# Covering a helix and a strand: a minibinder for an Anaerolinea thermolimosa repressor

The binder covers a largely hydrophobic helix face and a neighbouring strand edge on a transcriptional repressor from Anaerolinea thermolimosa. All structures and outcomes here come from computer prediction rather than experiment.

Target sequence, possibly one domain of the protein: MRLEQLTERLKKLGYRLTPQRLVVLQVLEDTPHHLNAAEVYQLVSQRLPGVNEATIYRTLDFLVGHGLALAAHIGSGRIVYESTAHEHHHLICRRCGQTTEIDHSELAPLFEHFEQTTGYHIDSSHVTFFGLCPHCLADRQGSSFIS

Starting binder, 69 residues: SPNERLIATLTIRGRRVDIYQLAEQDDEDDDGRPVRRFDLRAVVDGRSAFLDMNIYRDTGAVVVNIYVQ

Co-folded model of the target and the binder:
């Protein structure tokens, strides 16, 4: 997810755009796997030297409480974090270039099948979709690729 | 088709999408780059779309082309 979209979400919810909120969100978006709170703190500290660990825990609680991050319990009392809008895949109109997004979570069963079959890890940086947008489809009488 | 294999069921924007695999092969794109190609069919509300899913062997990039009637 782009930082601009995250910033817009925070503003629309009426919350301040603090440096720790933005950097935590970016760390979660940039990391394609779960992170525990200590890992989040370490990565954030590289970008915001001097941030204290308690600030990171409160920031994670805030983001989870407002649906901007997900907390998952993975057994043994351990908690991990990830973006609730973790990955988006671009869907591009091959005619006009209009772009929209599909959440990675909506495609997960498909990607799990192919990850198991091929051994690749599939993420948003490596997956692109092409089709026709509704406008370009309406301007055409049929598909160039069916039958 | 009796030869199609259901490989995934998705929920996209509140709609059920069933994905069937029709074929799988080694192929090349238009520039001769090697890919593993999967021919798929997506079924939504009784309507079908065809997909070709290409996994590039040299980079691991994935390109999916969607064709609707």
């Amino acid at each position: 997810m782009r930082l601009e979209q995250l910033t817009e979400r925070l503003k629309k919810l009426g919350y301040r755009l603090t440096p720790q909120r933005l950097v935590v969100l970016q760390v979660l978006e940039d990391t394609p796997h779960h992170l525990n709170a200590a890992e989040v703190y370490q990565l954030v500290s590289q970008r915001l030297p001097g941030v204290n660990e308690a600030t990171i825990y409160r920031t994670l609680d805030f983001l989870v409480g407002h649906g901007l991050a997900l907390a998952a319990h993975i057994g043994s009392g351990r908690i991990v974090y990830e973006s609730t809008a973790h990955e988006h895949h671009h869907l591009i109109c091959r005619r006009c270039g209009q772009t929209t997004e599909i959440d990675h979570s909506e495609l997960a069963p498909l990607f799990e099948h192919f990850e198991q079959t091929t051994g690749y890890h599939i993420d948003s940086s490596h997956v692109t979709f092409f089709g026709l947008c509704p406008h370009c489809l309406a301007d055409r009488q049929g598909s160039s690729f069916i039958s | 088709s009796p030869n199609e294999r259901l490989i995934a069921t998705l929920t996209i924007r509140g709609r059920r999408v069933d994905i069937y695999q029709l074929a799988e092969q080694d192929d090349e794109d238009d520039d001769g780059r090697p890919v593993r190609r999967f021919d798929l069919r997506a079924v939504v509300d009784g309507r079908s779309a065809f997909l070709d899913m290409n996994i590039y062997r040299d980079t691991g990039a994935v390109v999916v082309n969607i064709y609707v009637q």

The binder's first, third and fourth strands lie against the target's helix around L110 and F114, while its fifth strand pairs with target H126 to F130. Mutations are always in the binder, and each design is compared with the parent, the best design so far.

## 1. V64Y

Binder V64 makes backbone hydrogen bonds with target T128 and F130 and rests on F129. Tyrosine is predicted to be harmful, and the starting design remains the parent. No reliable binding arrangement emerges, perhaps because the ring is too bulky beside the paired strands.

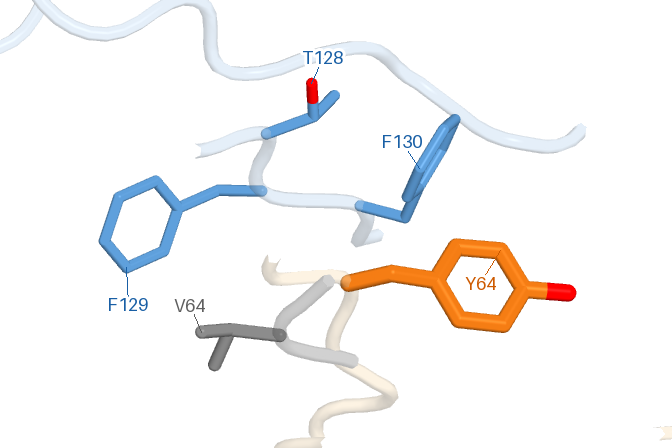
V64Y near target T128, F129 and F130, with the old side chain gray, the new one orange and target residues blue. Here and below, any dashes link polar atoms that lie close in one sampled model; the text goes by what most predictions agree on, which may be fewer bonds.

## 2. F38Q/R57I

Binder F38 lies against target F114 and T118, and R57 grazes Y120. The pair is predicted to be very harmful, leaving the binder's placement uncertain. Trading an aromatic ring for a polar amide may weaken the hydrophobic contact, though R57I could contribute.

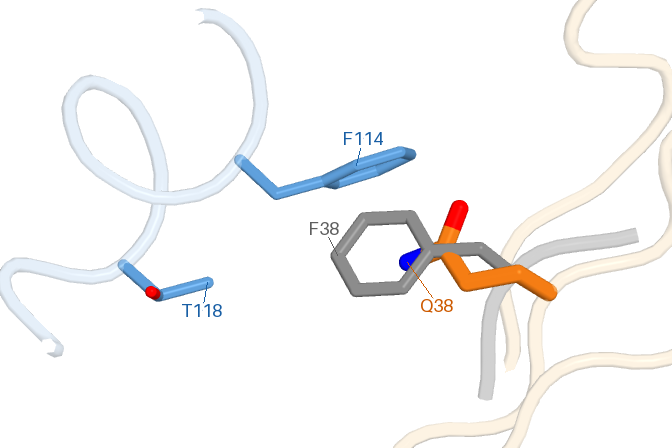
F38Q near target F114 and T118.

## 3. A8M/F50M/G60P

Binder A8 touches target L110, while F50 and G60 have no consistent partner. The prediction is that these mutations are harmful, and no dependable complex forms. Proline lacks a backbone NH and may disrupt the fifth strand, but the three effects cannot be separated.

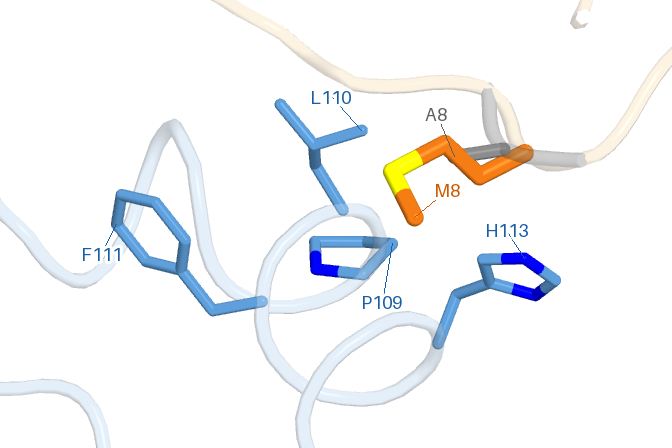
A8M near target P109, L110, F111 and H113.

## 4. A8Q/R13H

Binder A8 sits on target L110, and R13 hydrogen-bonds to E106 and the backbone of E101. This pair is predicted to be very helpful, and the design becomes the parent.

Q8 lies against target P109 and L110 and hydrogen-bonds to the P109 backbone. H13 keeps the arginine's bonds, and binder I12 gains target I102. Glutamine's combination of packing and a polar tip is a plausible cause, although neither mutation is tried alone.

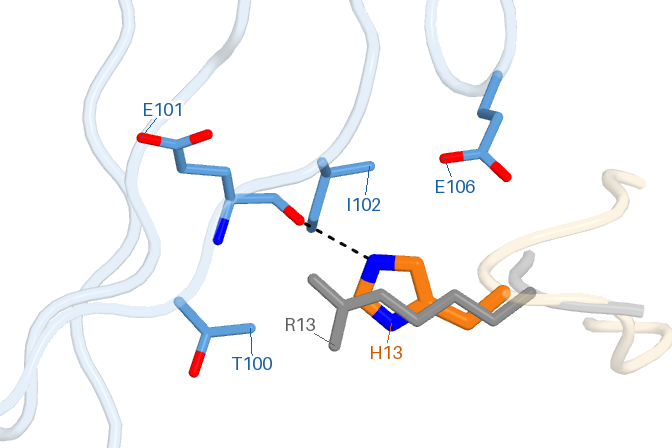
R13H near target T100, E101, I102 and E106.

## 5. M53A

Binder M53 rests on target F114. Shortening it to alanine is predicted to be very harmful. The model finds no convincing placement, which suggests that this position needs enough hydrophobic bulk to reach the helix.

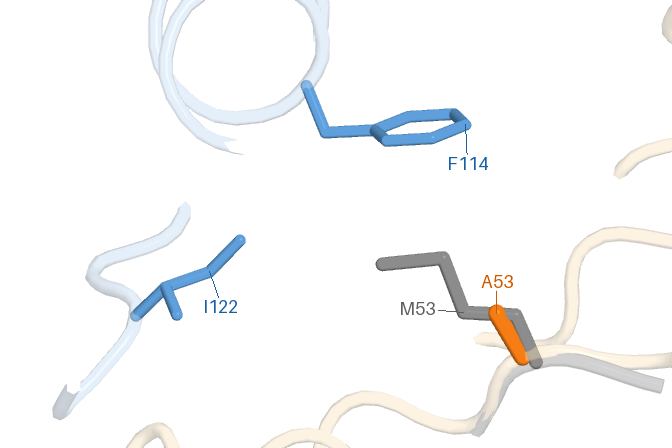
M53A near target F114 and I122.

## 6. Q8N/M53E

Binder Q8 contacts target P109 and L110, and M53 contacts F114. Together the mutations are predicted to be strongly harmful, with no well-defined complex. Asparagine may be too short for the backbone bond, and glutamate would bring a charge against an aromatic surface.

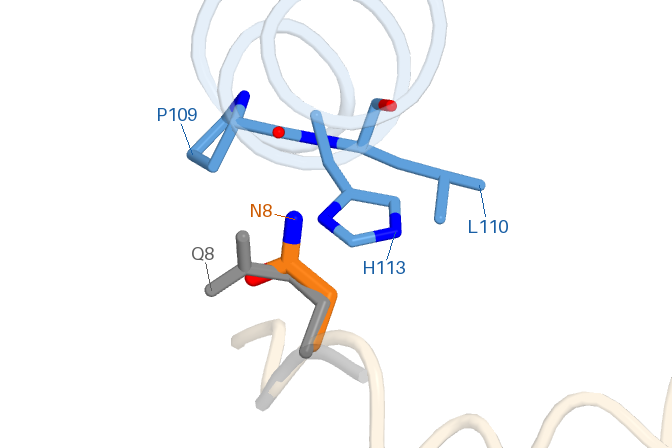
Q8N near target P109, L110 and H113.

## 7. R57P/V62I

In this parent, binder R57 leans on and hydrogen-bonds to target Y120. V62 touches target I122 and V127 and pairs with the H126 and T128 backbone. A harmful effect is predicted.

P57 still touches Y120 but loses the hydrogen bond. I62 adds target F111, and binder I55 trades target I122 for F114. The lost bond or a stiffer loop may outweigh the added packing.

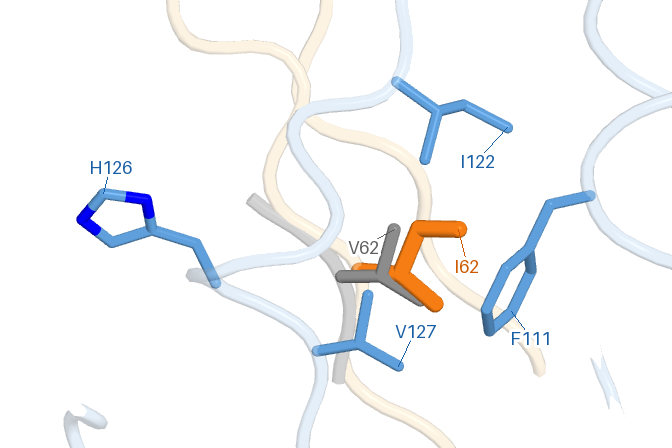
V62I near target F111, I122, H126 and V127.

## 8. I7T/F38Y

Binder I7 covers target H113 and F114, while F38 covers F114 and T118. These substitutions are predicted to be very harmful. T7 retains only H113, and Y38 only F114. Each adds a hydroxyl, which probably suits this hydrophobic patch poorly.

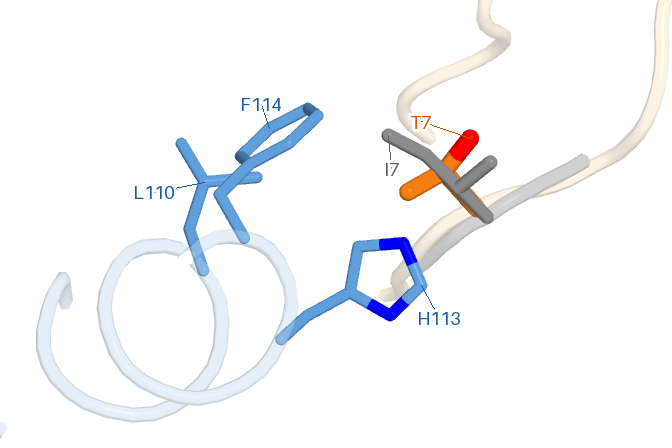
I7T near target L110, H113 and F114.

## 9. G60A/V62I

Binder G60 shares a backbone hydrogen bond with target D123, and V62 pairs with the target strand beside I122 and V127. The design is predicted to be severely harmful, and its position on the target is unresolved. Position 60 may need glycine's flexibility, but V62I also appears in design 7 and could share the blame.

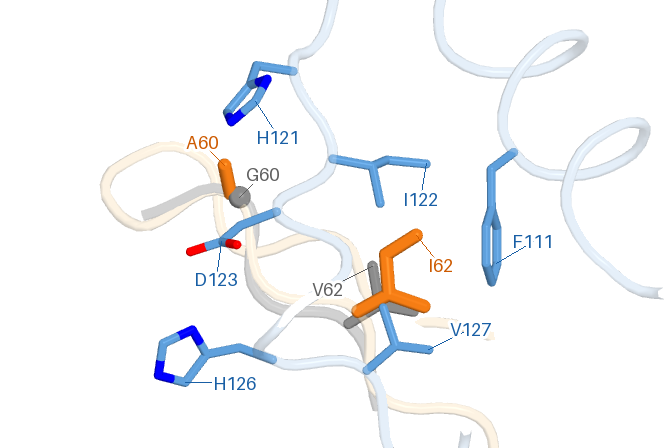
G60A/V62I near target F111, I122, D123, H126 and V127.

## 10. L10F/I12V

Binder L10 lies on target P109 and L110, and I12 on I102. Changing both is predicted to be very harmful, and no trustworthy arrangement results. Both stay hydrophobic, so the problem may be shape: one side chain grows while the other shrinks.

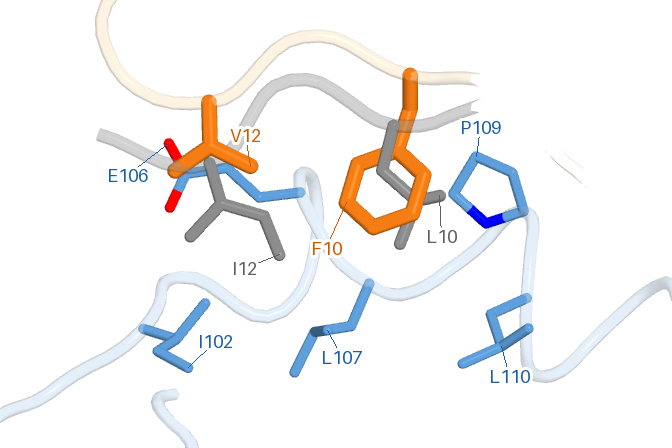
L10F/I12V near target I102, E106, L107, P109 and L110.

## 11. M53F

Binder M53 touches target F114. Phenylalanine is predicted to be helpful, and this design is the new parent. F53 keeps F114 and also reaches target L110 and F111. The broad ring probably fills this hydrophobic space better, consistent with alanine's poor showing in design 5.

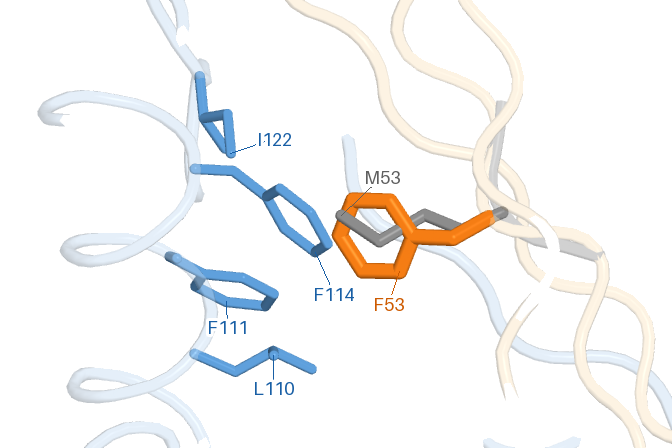
M53F near target L110, F111, F114 and I122.

## 12. L40M/A61V

Binder L40 sits against target F114, and A61 only brushes H126. These modest substitutions are predicted to be very harmful. M40 still meets F114 and V61 now rests on H126, so the contacts do not explain the result.

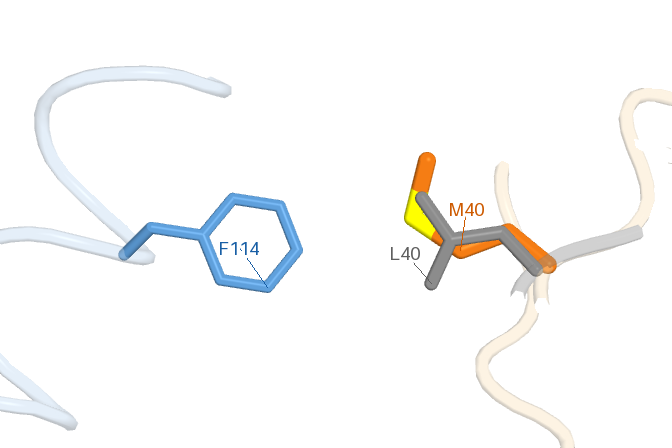
L40M near target F114.

## 13. H13K/T59K/Q69L

Binder H13 hydrogen-bonds to target E101 and E106, while T59 and Q69 skim target D123 and Q141, respectively. The trio is predicted to be strongly harmful.

K13 keeps the bonds, and K59 and L69 make only glancing contacts. The binder shifts, however. Its I12 and I19 gain packing, but R36 leaves target Y120, I55 leaves I122, and V62 loses its backbone bond to H126. These losses may outweigh the gains.

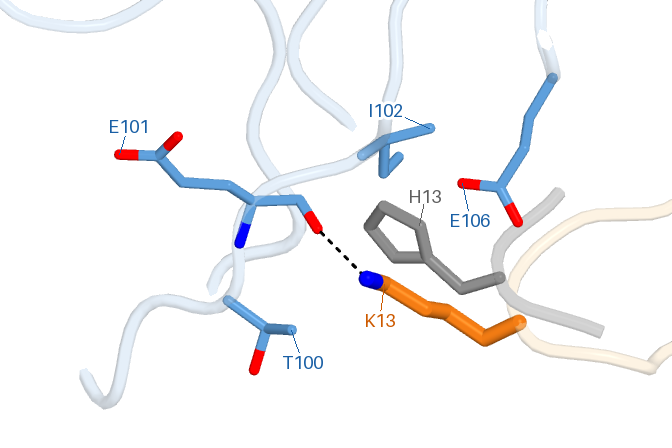
H13K near target T100, E101, I102 and E106.

## 14. I7R/I12F/F53M

Binder I7 contacts target H113 and F114, I12 contacts I102, and F53 spans L110, F111 and F114. The combination is predicted to be very harmful, with no credible binding arrangement. It undoes design 11 and puts a charge beside F114, and either change could contribute, as could the bulk of F12.

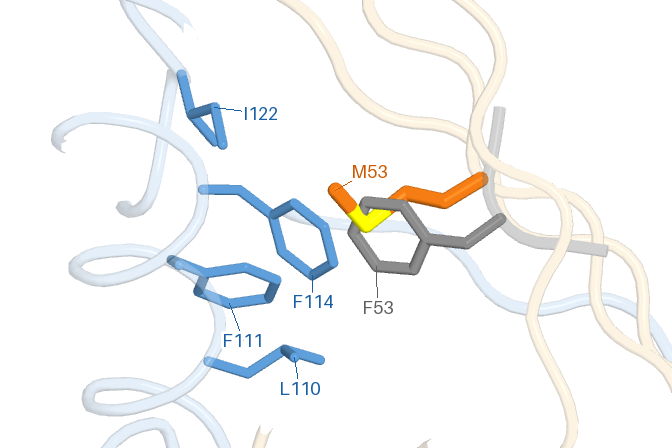
F53M near target L110, F111, F114 and I122.

## 15. Q8M/F53Q

Binder Q8 hydrogen-bonds to the target's P109 backbone, and F53 lies on L110, F111 and F114. A strongly harmful effect is predicted, and the complex becomes uncertain. Methionine cannot replace the amide's bond, and glutamine is probably too polar for position 53.

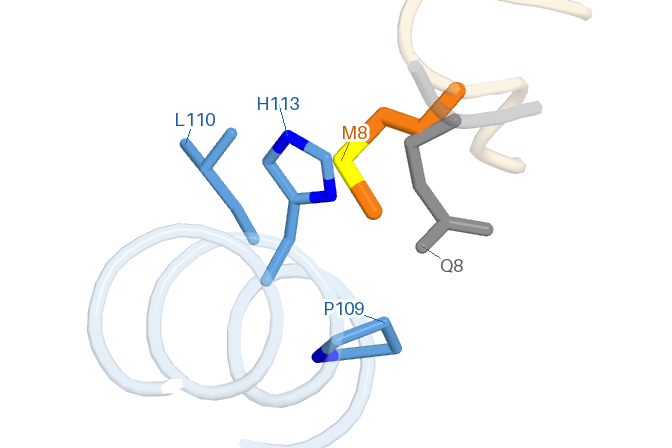
Q8M near target P109, L110 and H113.

## 16. I55N/R57E/V64A

Binder I55 touches target Y120 and I122, R57 touches Y120, and V64 sits on F129 within the strand pairing. This set is predicted to be very harmful.

E57 hydrogen-bonds to Y120, but N55 hardly reaches it. The strand slips by two residues, so A64 pairs with target H126 and T128, and binder F53 loses target F111. The hydrophobic side chains at 55 and 64 may help hold the original alignment.

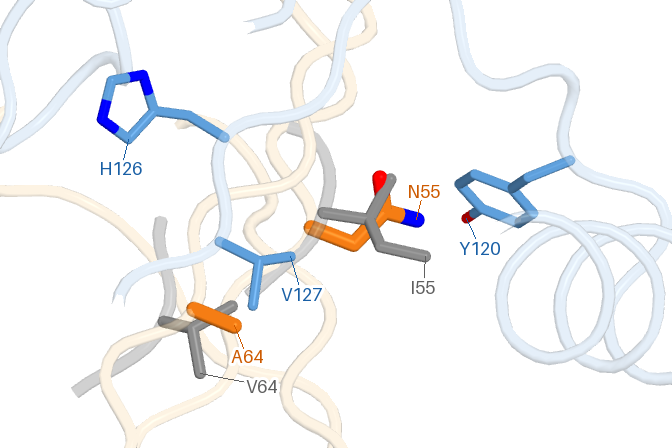
V64A and I55N near target Y120, H126 and V127.

## 17. A49M/Y56W/V68D

Binder A49 and Y56 make no lasting target contact, and V68 rests on target L137. The three are predicted to be helpful, and the design takes over as parent.

M49 and W56 still lack steady partners, D68 stays on L137, and binder I55 gains target F114. The benefit may be indirect, since the mutated residues' own contacts do not account for it.

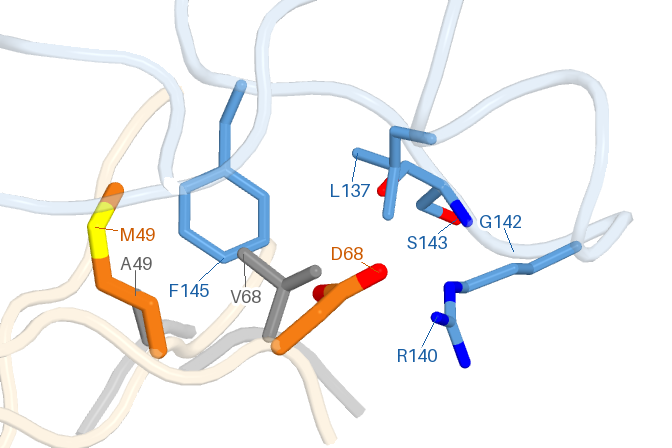
V68D and A49M, with target L137, R140, G142, S143 and F145.

## 18. V64Y

Binder V64 still pairs with target T128 and F130 and touches F129. In this parent, tyrosine is predicted to be very harmful.

The binder shifts, and Y64 lies on target F111, H126 and V127 without valine's backbone bonds. Despite some new packing elsewhere, binder I55 loses target F114 and I122, and G60 loses D123. As in design 1, the ring seems too large for the original pairing.

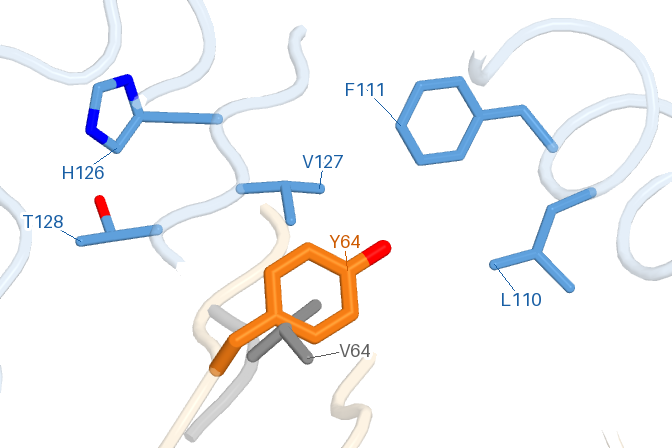
V64Y near target L110, F111, H126, V127 and T128.

## What this target wants

Design 17 is the best overall, carrying A8Q/R13H/A49M/M53F/Y56W/V68D. It is predicted to be far better than the start, with a confidently modelled interface.

Final binder: SPNERLIQTLTIHGRRVDIYQLAEQDDEDDDGRPVRRFDLRAVVDGRSMFLDFNIWRDTGAVVVNIYDQ

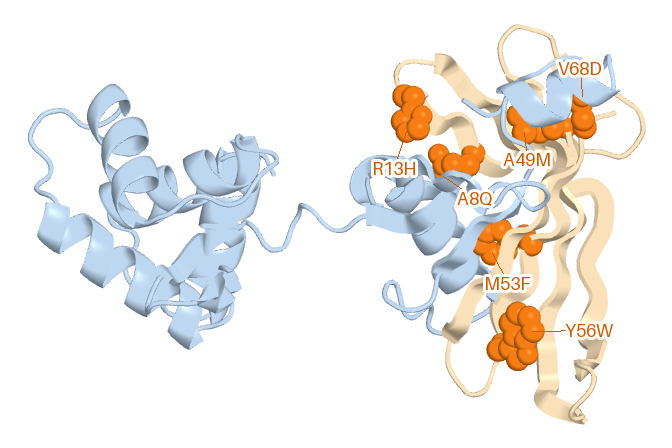
The final complex, with the target pale blue, the binder pale orange and side chains that differ from the start as orange spheres.

The predictions favor hydrophobic coverage of the target's helix around L110, F111 and F114, supplied by binder I7, L10, F38, L40, F53 and I55. The clearest preference is at 53, where phenylalanine beats methionine and methionine beats alanine. At the rim, they favor glutamine at 8, bonding to the target's P109 backbone, together with histidine at 13, though the evidence is for the pair.

They also favor keeping the strand pairing with target H126 to F130, with compact valines at binder 62 and 64 and glycine at 60. Tyrosine at 64 is disfavored in both parents tried. Polar or charged residues at binder 7, 38, 53 and 55 also look best avoided, as do combinations that shift the pairing, although those polar substitutions are seen only alongside other mutations.